Side-chain swaps in a minibinder for YgiN

The target is quinol monooxygenase YgiN from Hyphomicrobiales: MIYVIATLTIRPGSLEALREPAAACIEATRKEDGCISYELFSSVIDPEKLVFVEKWETRGALTAHSKTEHLLAWREASKPHVIERHIEIVHPDEVENY

The starting minibinder: NPPPELSDRESDAAVMATLRIRDALIDGDVPGAQAIAARFVASLENPELREREGRELAELIERLKSLLERRRAERRGGSAASR

A model of the two together, with the target as the first chain:
Amino acid sequence: MIYVIATLTIRPGSLEALREPAAACIEATRKEDGCISYELFSSVIDPEKLVFVEKWETRGALTAHSKTEHLLAWREASKPHVIERHIEIVHPDEVENY
Amino acid sequence: NPPPELSDRESDAAVMATLRIRDALIDGDVPGAQAIAARFVASLENPELREREGRELAELIERLKSLLERRRAERRGGSAASR
């Protein structure tokens, strides 16, 4: 099981322009085999900071996701609005659920 | 003998390279996308992986170029129709 944390800093006032492209990407991604969860959040204190929190069953699922048309569409639509993007691929040793 | 597989670290690097290739292609920077692919392929120690991954990334680059051209043509056609 793999977590991906993708943090974006966006240009001021860009959030509304990104809602529809993000929603389309999220909807398509959630239908992919091996997608456990895929969600985009905004910071309550910084509207210019967005974070994807993703959970994938396997590396193969994440690799397939990286090649999809809907991810290309998202990156094309978002690129004029994104100042900085940082991606972490996290391999947890253990996950405890309460 | 089964075909060689990317290690865990190499698999993560392939994902990251693919994302950077997409960004370069969105900017119209095909030489940059090819350079990113070549750098990733050069990082692989196994020659069979270099050949396979190199071919697969070259095919991906061509496919993504065609997709971007189609998407942009559709937007131009849509804009003209809106006038």

Every structure and binding outcome here is a computational prediction, and nothing has been measured in an assay.

Will the target be bound less tightly after D12E? Yes, less tightly, the prediction says. In the binder's first helix, Glu12 keeps Asp12's salt bridge to target Arg59 and hydrogen bond to target His91. But binder Val15 loses touch with target Ile89, so the longer side chain may disturb nearby packing.

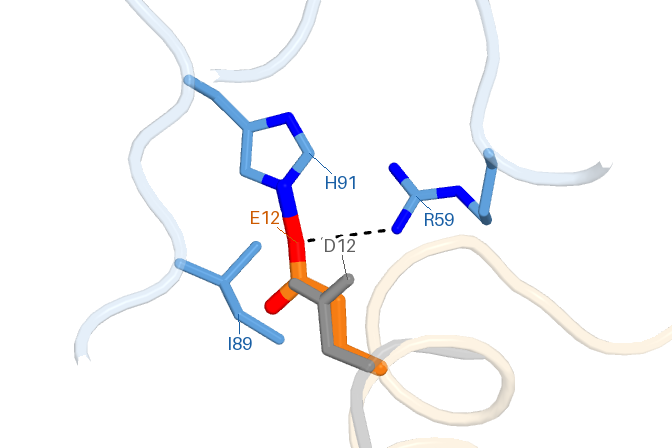
D12E beside target Arg59, Ile89 and His91, with the old side chain gray, the new one orange and target residues blue. Only one of the repeated predictions is pictured each time, with dashes for its possible hydrogen bonds; the description keeps to bonds found in a majority of the models.

Would T18S make the binder better? Probably not; it looks unchanged. Thr18, in the binder's first helix, rests against target Ser66, while serine hydrogen-bonds to that residue's backbone. One contact seems to offset the other, and the starting design remains the current lead.

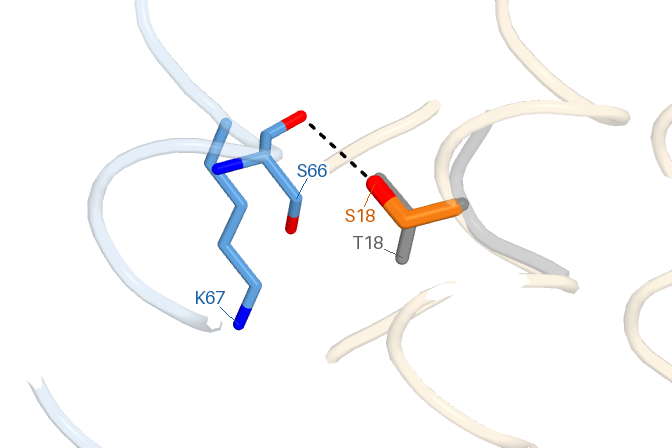
T18S beside target Ser66 and Lys67.

Would ordering L67I give me a better binder than I have now? Yes, a better binder is predicted. In the binder's third helix, isoleucine keeps leucine's contact with target Leu72 and also reaches target Glu69, while binder Arg22 picks up target Leu71. Branching nearer the backbone may fit this surface better. This mutant becomes the current lead.

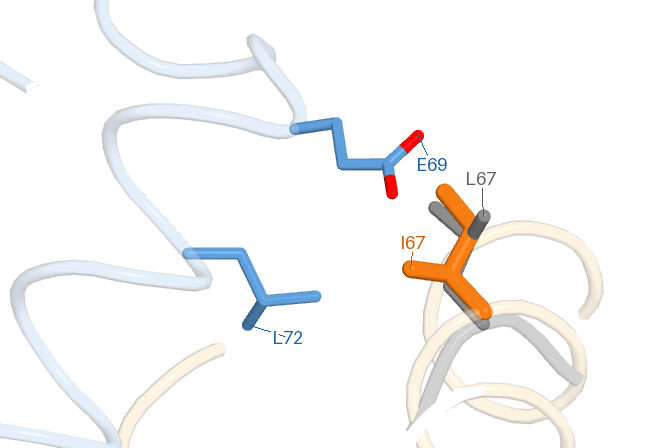
L67I with target Glu69 and Leu72.

If we swap in L68W, does the binder hold onto the target any differently? Yes, its predicted hold is far weaker. Leu68 of the binder's third helix lies against target Leu72. Tryptophan trades that hydrophobic contact for a hydrogen bond to target Glu76, which loses its salt bridge to binder Arg72. The ring is probably too bulky here.

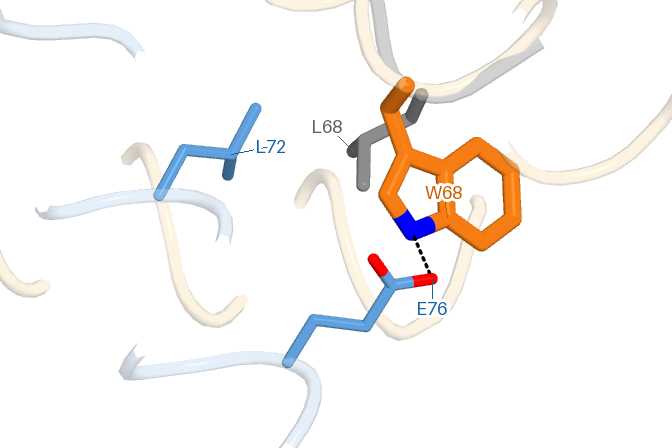
L68W with target Leu72 and Glu76.

Will the target be bound less tightly after L19F? No, about equally tightly in the model. The binder's first-helix Leu19 touches target Arg75, and phenylalanine adds target Ser66, Leu71 and Ile87. The contacts don't explain why this wider reach brings no gain, and leucine stays.

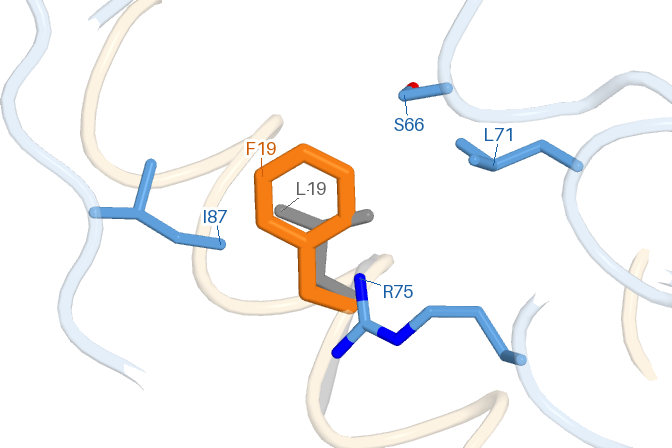
L19F among target Ser66, Leu71, Arg75 and Ile87.

Would M16S make the binder better? Probably not; it looks worse. Met16 extends from the binder's first helix to Ile87 and Ile89 on a target strand, whereas serine makes no lasting contact. It is likely too short and polar to cover this greasy patch.

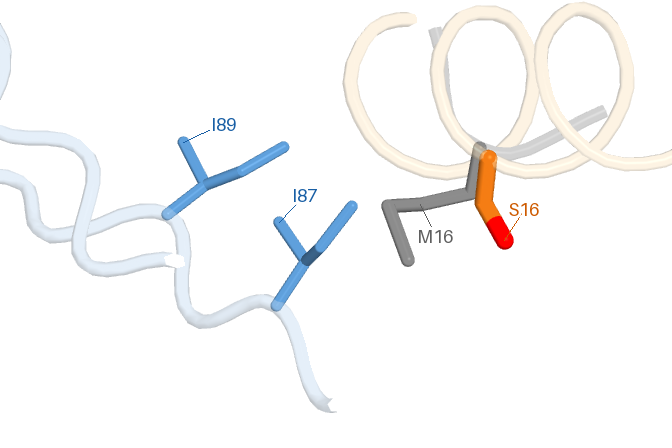
M16S with target Ile87 and Ile89.

Would ordering D27Q get me a better binder? No, an equivalent one is expected. The binder's first-helix Asp27 forms a salt bridge with target Lys79, and neutral glutamine simply leans on that lysine. The charge pair seems dispensable, though the current lead keeps it.

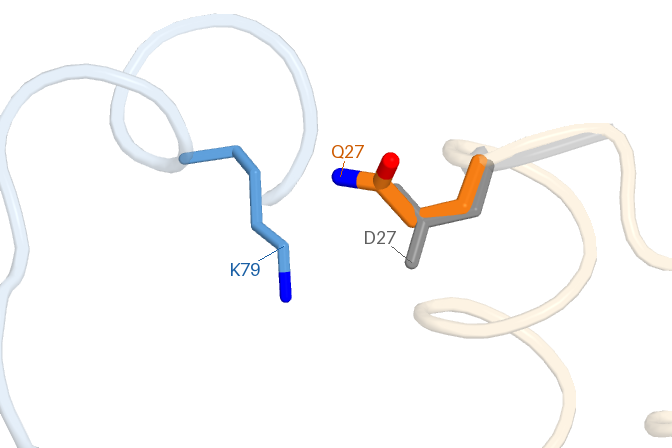
D27Q beside target Lys79.

With R22Y swapped in, does the binder hold on any differently? Not really; the modelled hold is much as before. Like Arg22 in the binder's first helix, tyrosine hydrogen-bonds to the backbone of target Ser66 and Thr68 and touches target Leu71 and Leu72. It appears to do the same job, and the swap is set aside.

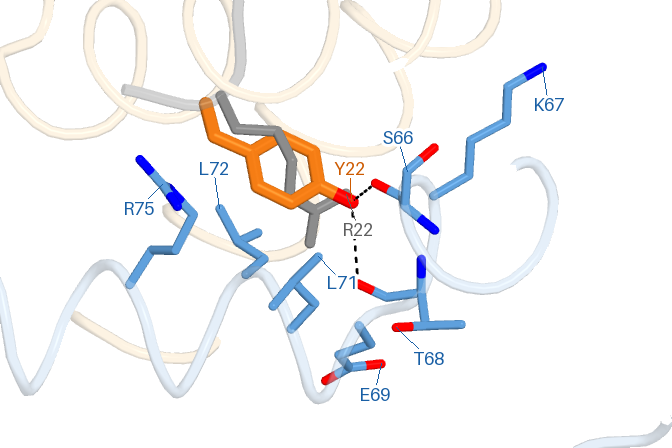
R22Y with target Ser66, Thr68, Leu71, Leu72 and Arg75.

Will the target be held less tightly after D23Y? Yes, far less tightly, by prediction. Asp23 in the binder's first helix makes a salt bridge to target Arg75 and a backbone hydrogen bond to target Lys79. Tyrosine loses both, though it touches those residues and hydrogen-bonds to target Arg85. A large neutral ring seems a poor substitute for an acid among these positive charges.

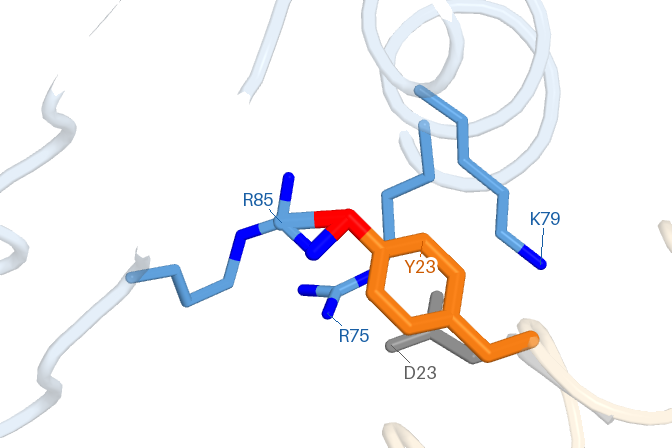
D23Y among target Arg75, Lys79 and Arg85.

Would T18I improve the binder? Probably, yes. Where binder Thr18 touches only target Ser66, isoleucine also meets target Lys67. Lysine has a long hydrocarbon stem beneath its charge, which may suit a larger nonpolar neighbor. The swap joins L67I in the current lead.

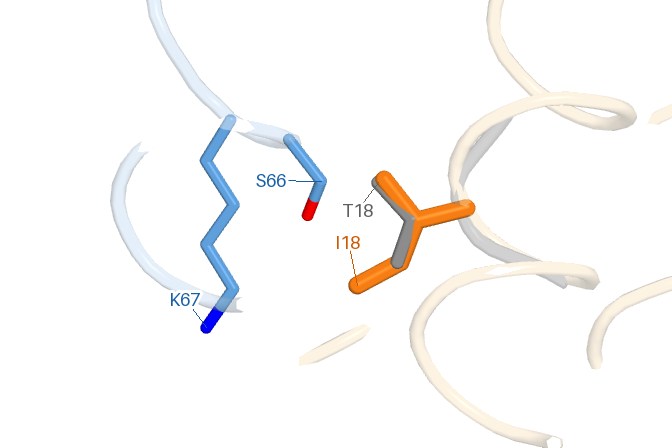
T18I beside target Ser66 and Lys67.

Would ordering D23H give me a better binder than the current lead? No, a worse one is predicted. Histidine gives up binder Asp23's salt bridge to target Arg75 and only grazes target Lys79. Together with the tyrosine mutant, this suggests that the position needs a small, negatively charged side chain.

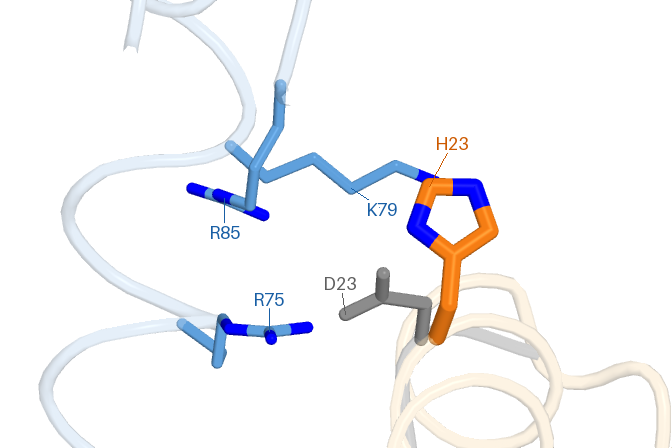
D23H among target Arg75, Lys79 and Arg85.

If we swap in R71K, does the binder's hold change? Yes, it is expected to loosen. From the binder's third helix, Arg71 pairs with target Glu69 and lies against target Ala73. Lysine leaves both for a salt bridge to target Glu76. Positive charge alone seems insufficient, and where the side chain rests may matter more.

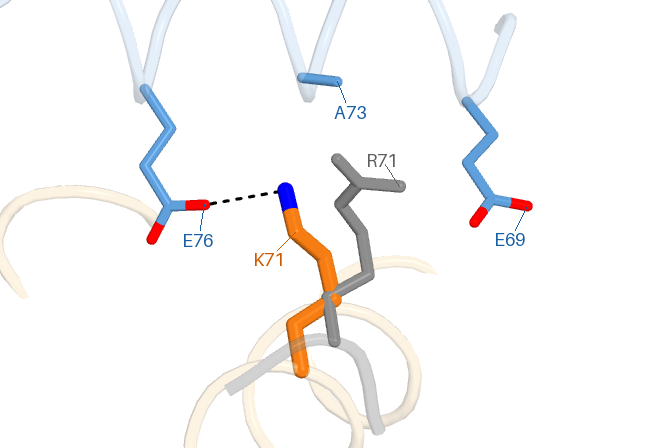
R71K with target Glu69, Ala73 and Glu76.

Will the target be bound less tightly after I26S? Yes, the computed binding is weaker. The binder's first-helix Ile26 nestles against target Leu72, Arg75 and Glu76. Serine makes hydrogen bonds with target Glu76 and Lys79 instead, and binder Leu19 comes away from target Arg75. The polar bonds apparently cannot repay the lost packing.

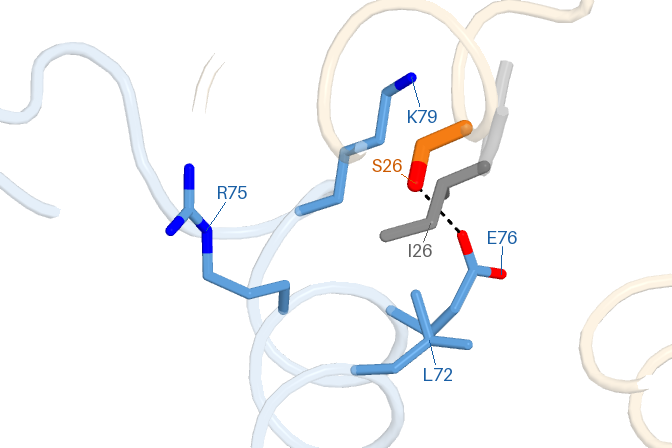
I26S with target Leu72, Arg75, Glu76 and Lys79.

Would R63E make the binder better? Probably not; it looks worse. Arg63, in the binder's third helix, hydrogen-bonds to the backbone of target Lys67, while glutamate finds no stable partner. It cannot donate that bond, and its charge may also sit badly near target Glu69.

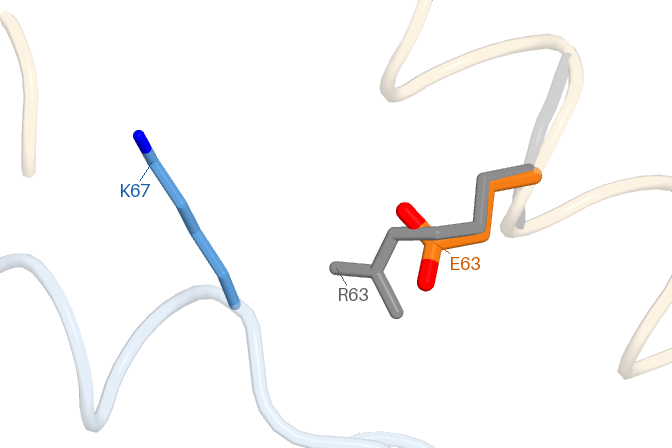
R63E beside target Lys67.

Would I get a better binder by ordering I26V? No, the prediction is an equivalent one. Unlike binder Ile26, valine misses target Leu72, but it still touches target Arg75 and Glu76 and adds Lys79. A smaller branched hydrophobic residue seems adequate where serine is not. Isoleucine stays.

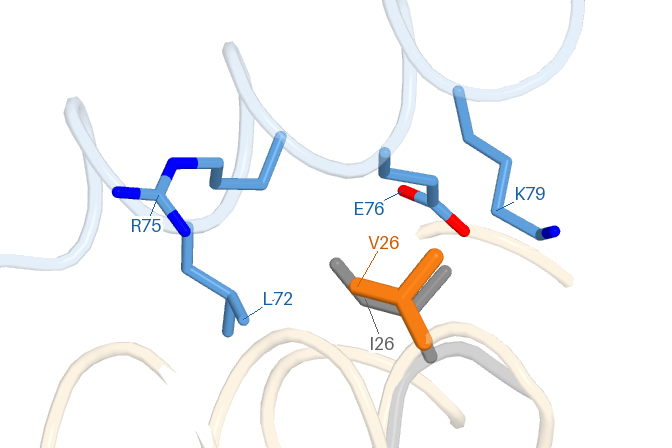
I26V with target Leu72, Arg75, Glu76 and Lys79.

If we swap in R22H, does the binder hold on any differently? Yes, it is predicted to hold on better. Histidine drops binder Arg22's bond to the backbone of target Thr68 but keeps the one to Ser66 and the contacts with Leu71 and Leu72. It also touches and hydrogen-bonds to target Arg75, which may prefer a compact, mostly neutral ring to another positive charge. The current lead takes on this swap.

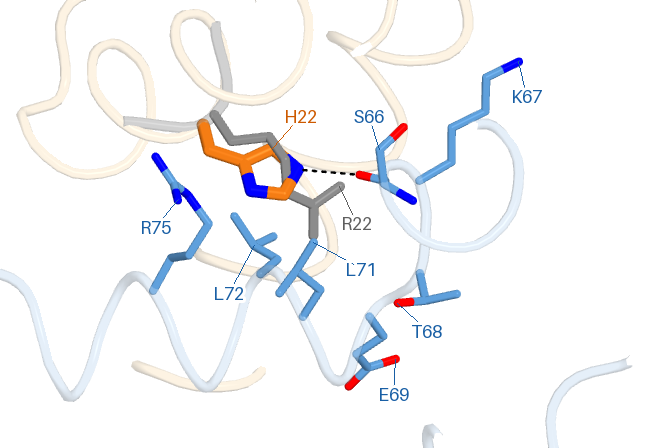
R22H with target Ser66, Thr68, Leu71, Leu72 and Arg75.

Will the target be bound less tightly after R63W? No, about as tightly, by computation. Tryptophan loses binder Arg63's hydrogen bond to the backbone of target Lys67 but settles against target Thr68 and Glu69. That packing may supply the compensation glutamate lacks. The current lead keeps arginine.

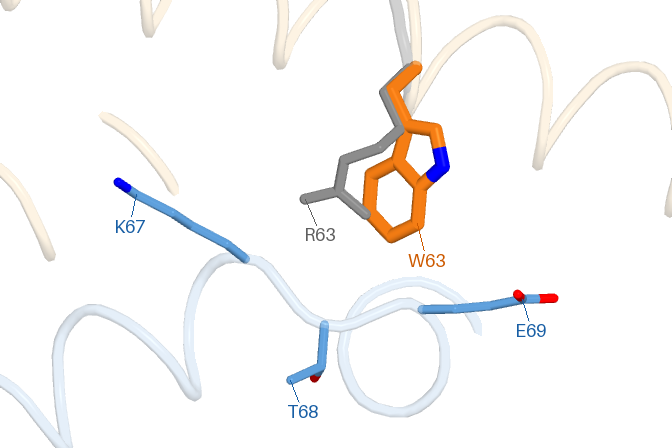
R63W with target Lys67, Thr68 and Glu69.

Would R71W make the binder better? Probably not; it looks about the same, so arginine stays. Tryptophan forfeits binder Arg71's salt bridge to target Glu69 but spreads over target Glu69, Leu72 and Ala73. Since lysine leaves this patch and fares worse, covering it seems more important than carrying a charge.

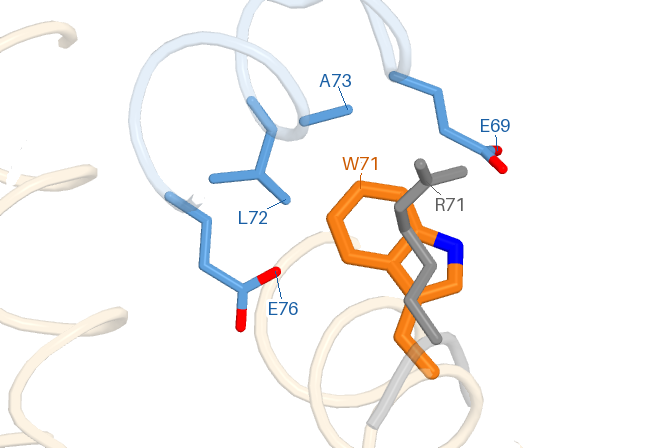
R71W with target Glu69, Leu72, Ala73 and Glu76.

The best design overall carries T18I+R22H+L67I and is predicted to bind far better than the start, with a confidently modelled interface: NPPPELSDRESDAAVMAILRIHDALIDGDVPGAQAIAARFVASLENPELREREGRELAELIERLKSILERRRAERRGGSAASR

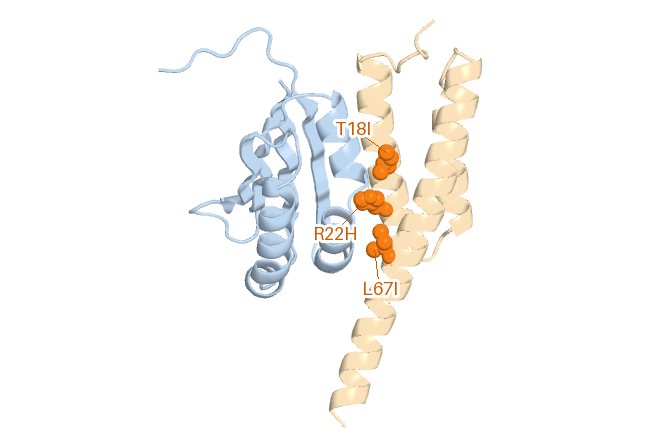
The final complex, with the target pale blue, the binder pale orange and the side chains of T18I+R22H+L67I as orange spheres.

The predictions favor a binder whose first and third helices bring nonpolar side chains to the target's surface from Ser66 to Glu76. On the binder, that means isoleucine at 18 and 67, isoleucine or valine at 26, and leucine at 68. Binder Met16 covers the separate patch at target Ile87, and histidine is the favored residue at binder position 22, between target Ser66 and Arg75.

Around that packing, they favor binder Asp12 facing target Arg59 and His91, and especially binder Asp23 facing target Arg75. Binder positions 63 and 71 accept arginine or tryptophan, and positions 19 and 27 also have some latitude. The binder swaps they disfavor are serine at 16 or 26, a ring in place of the acid at 23, tryptophan at 68, glutamate at 63, and even the conservative-looking D12E and R71K.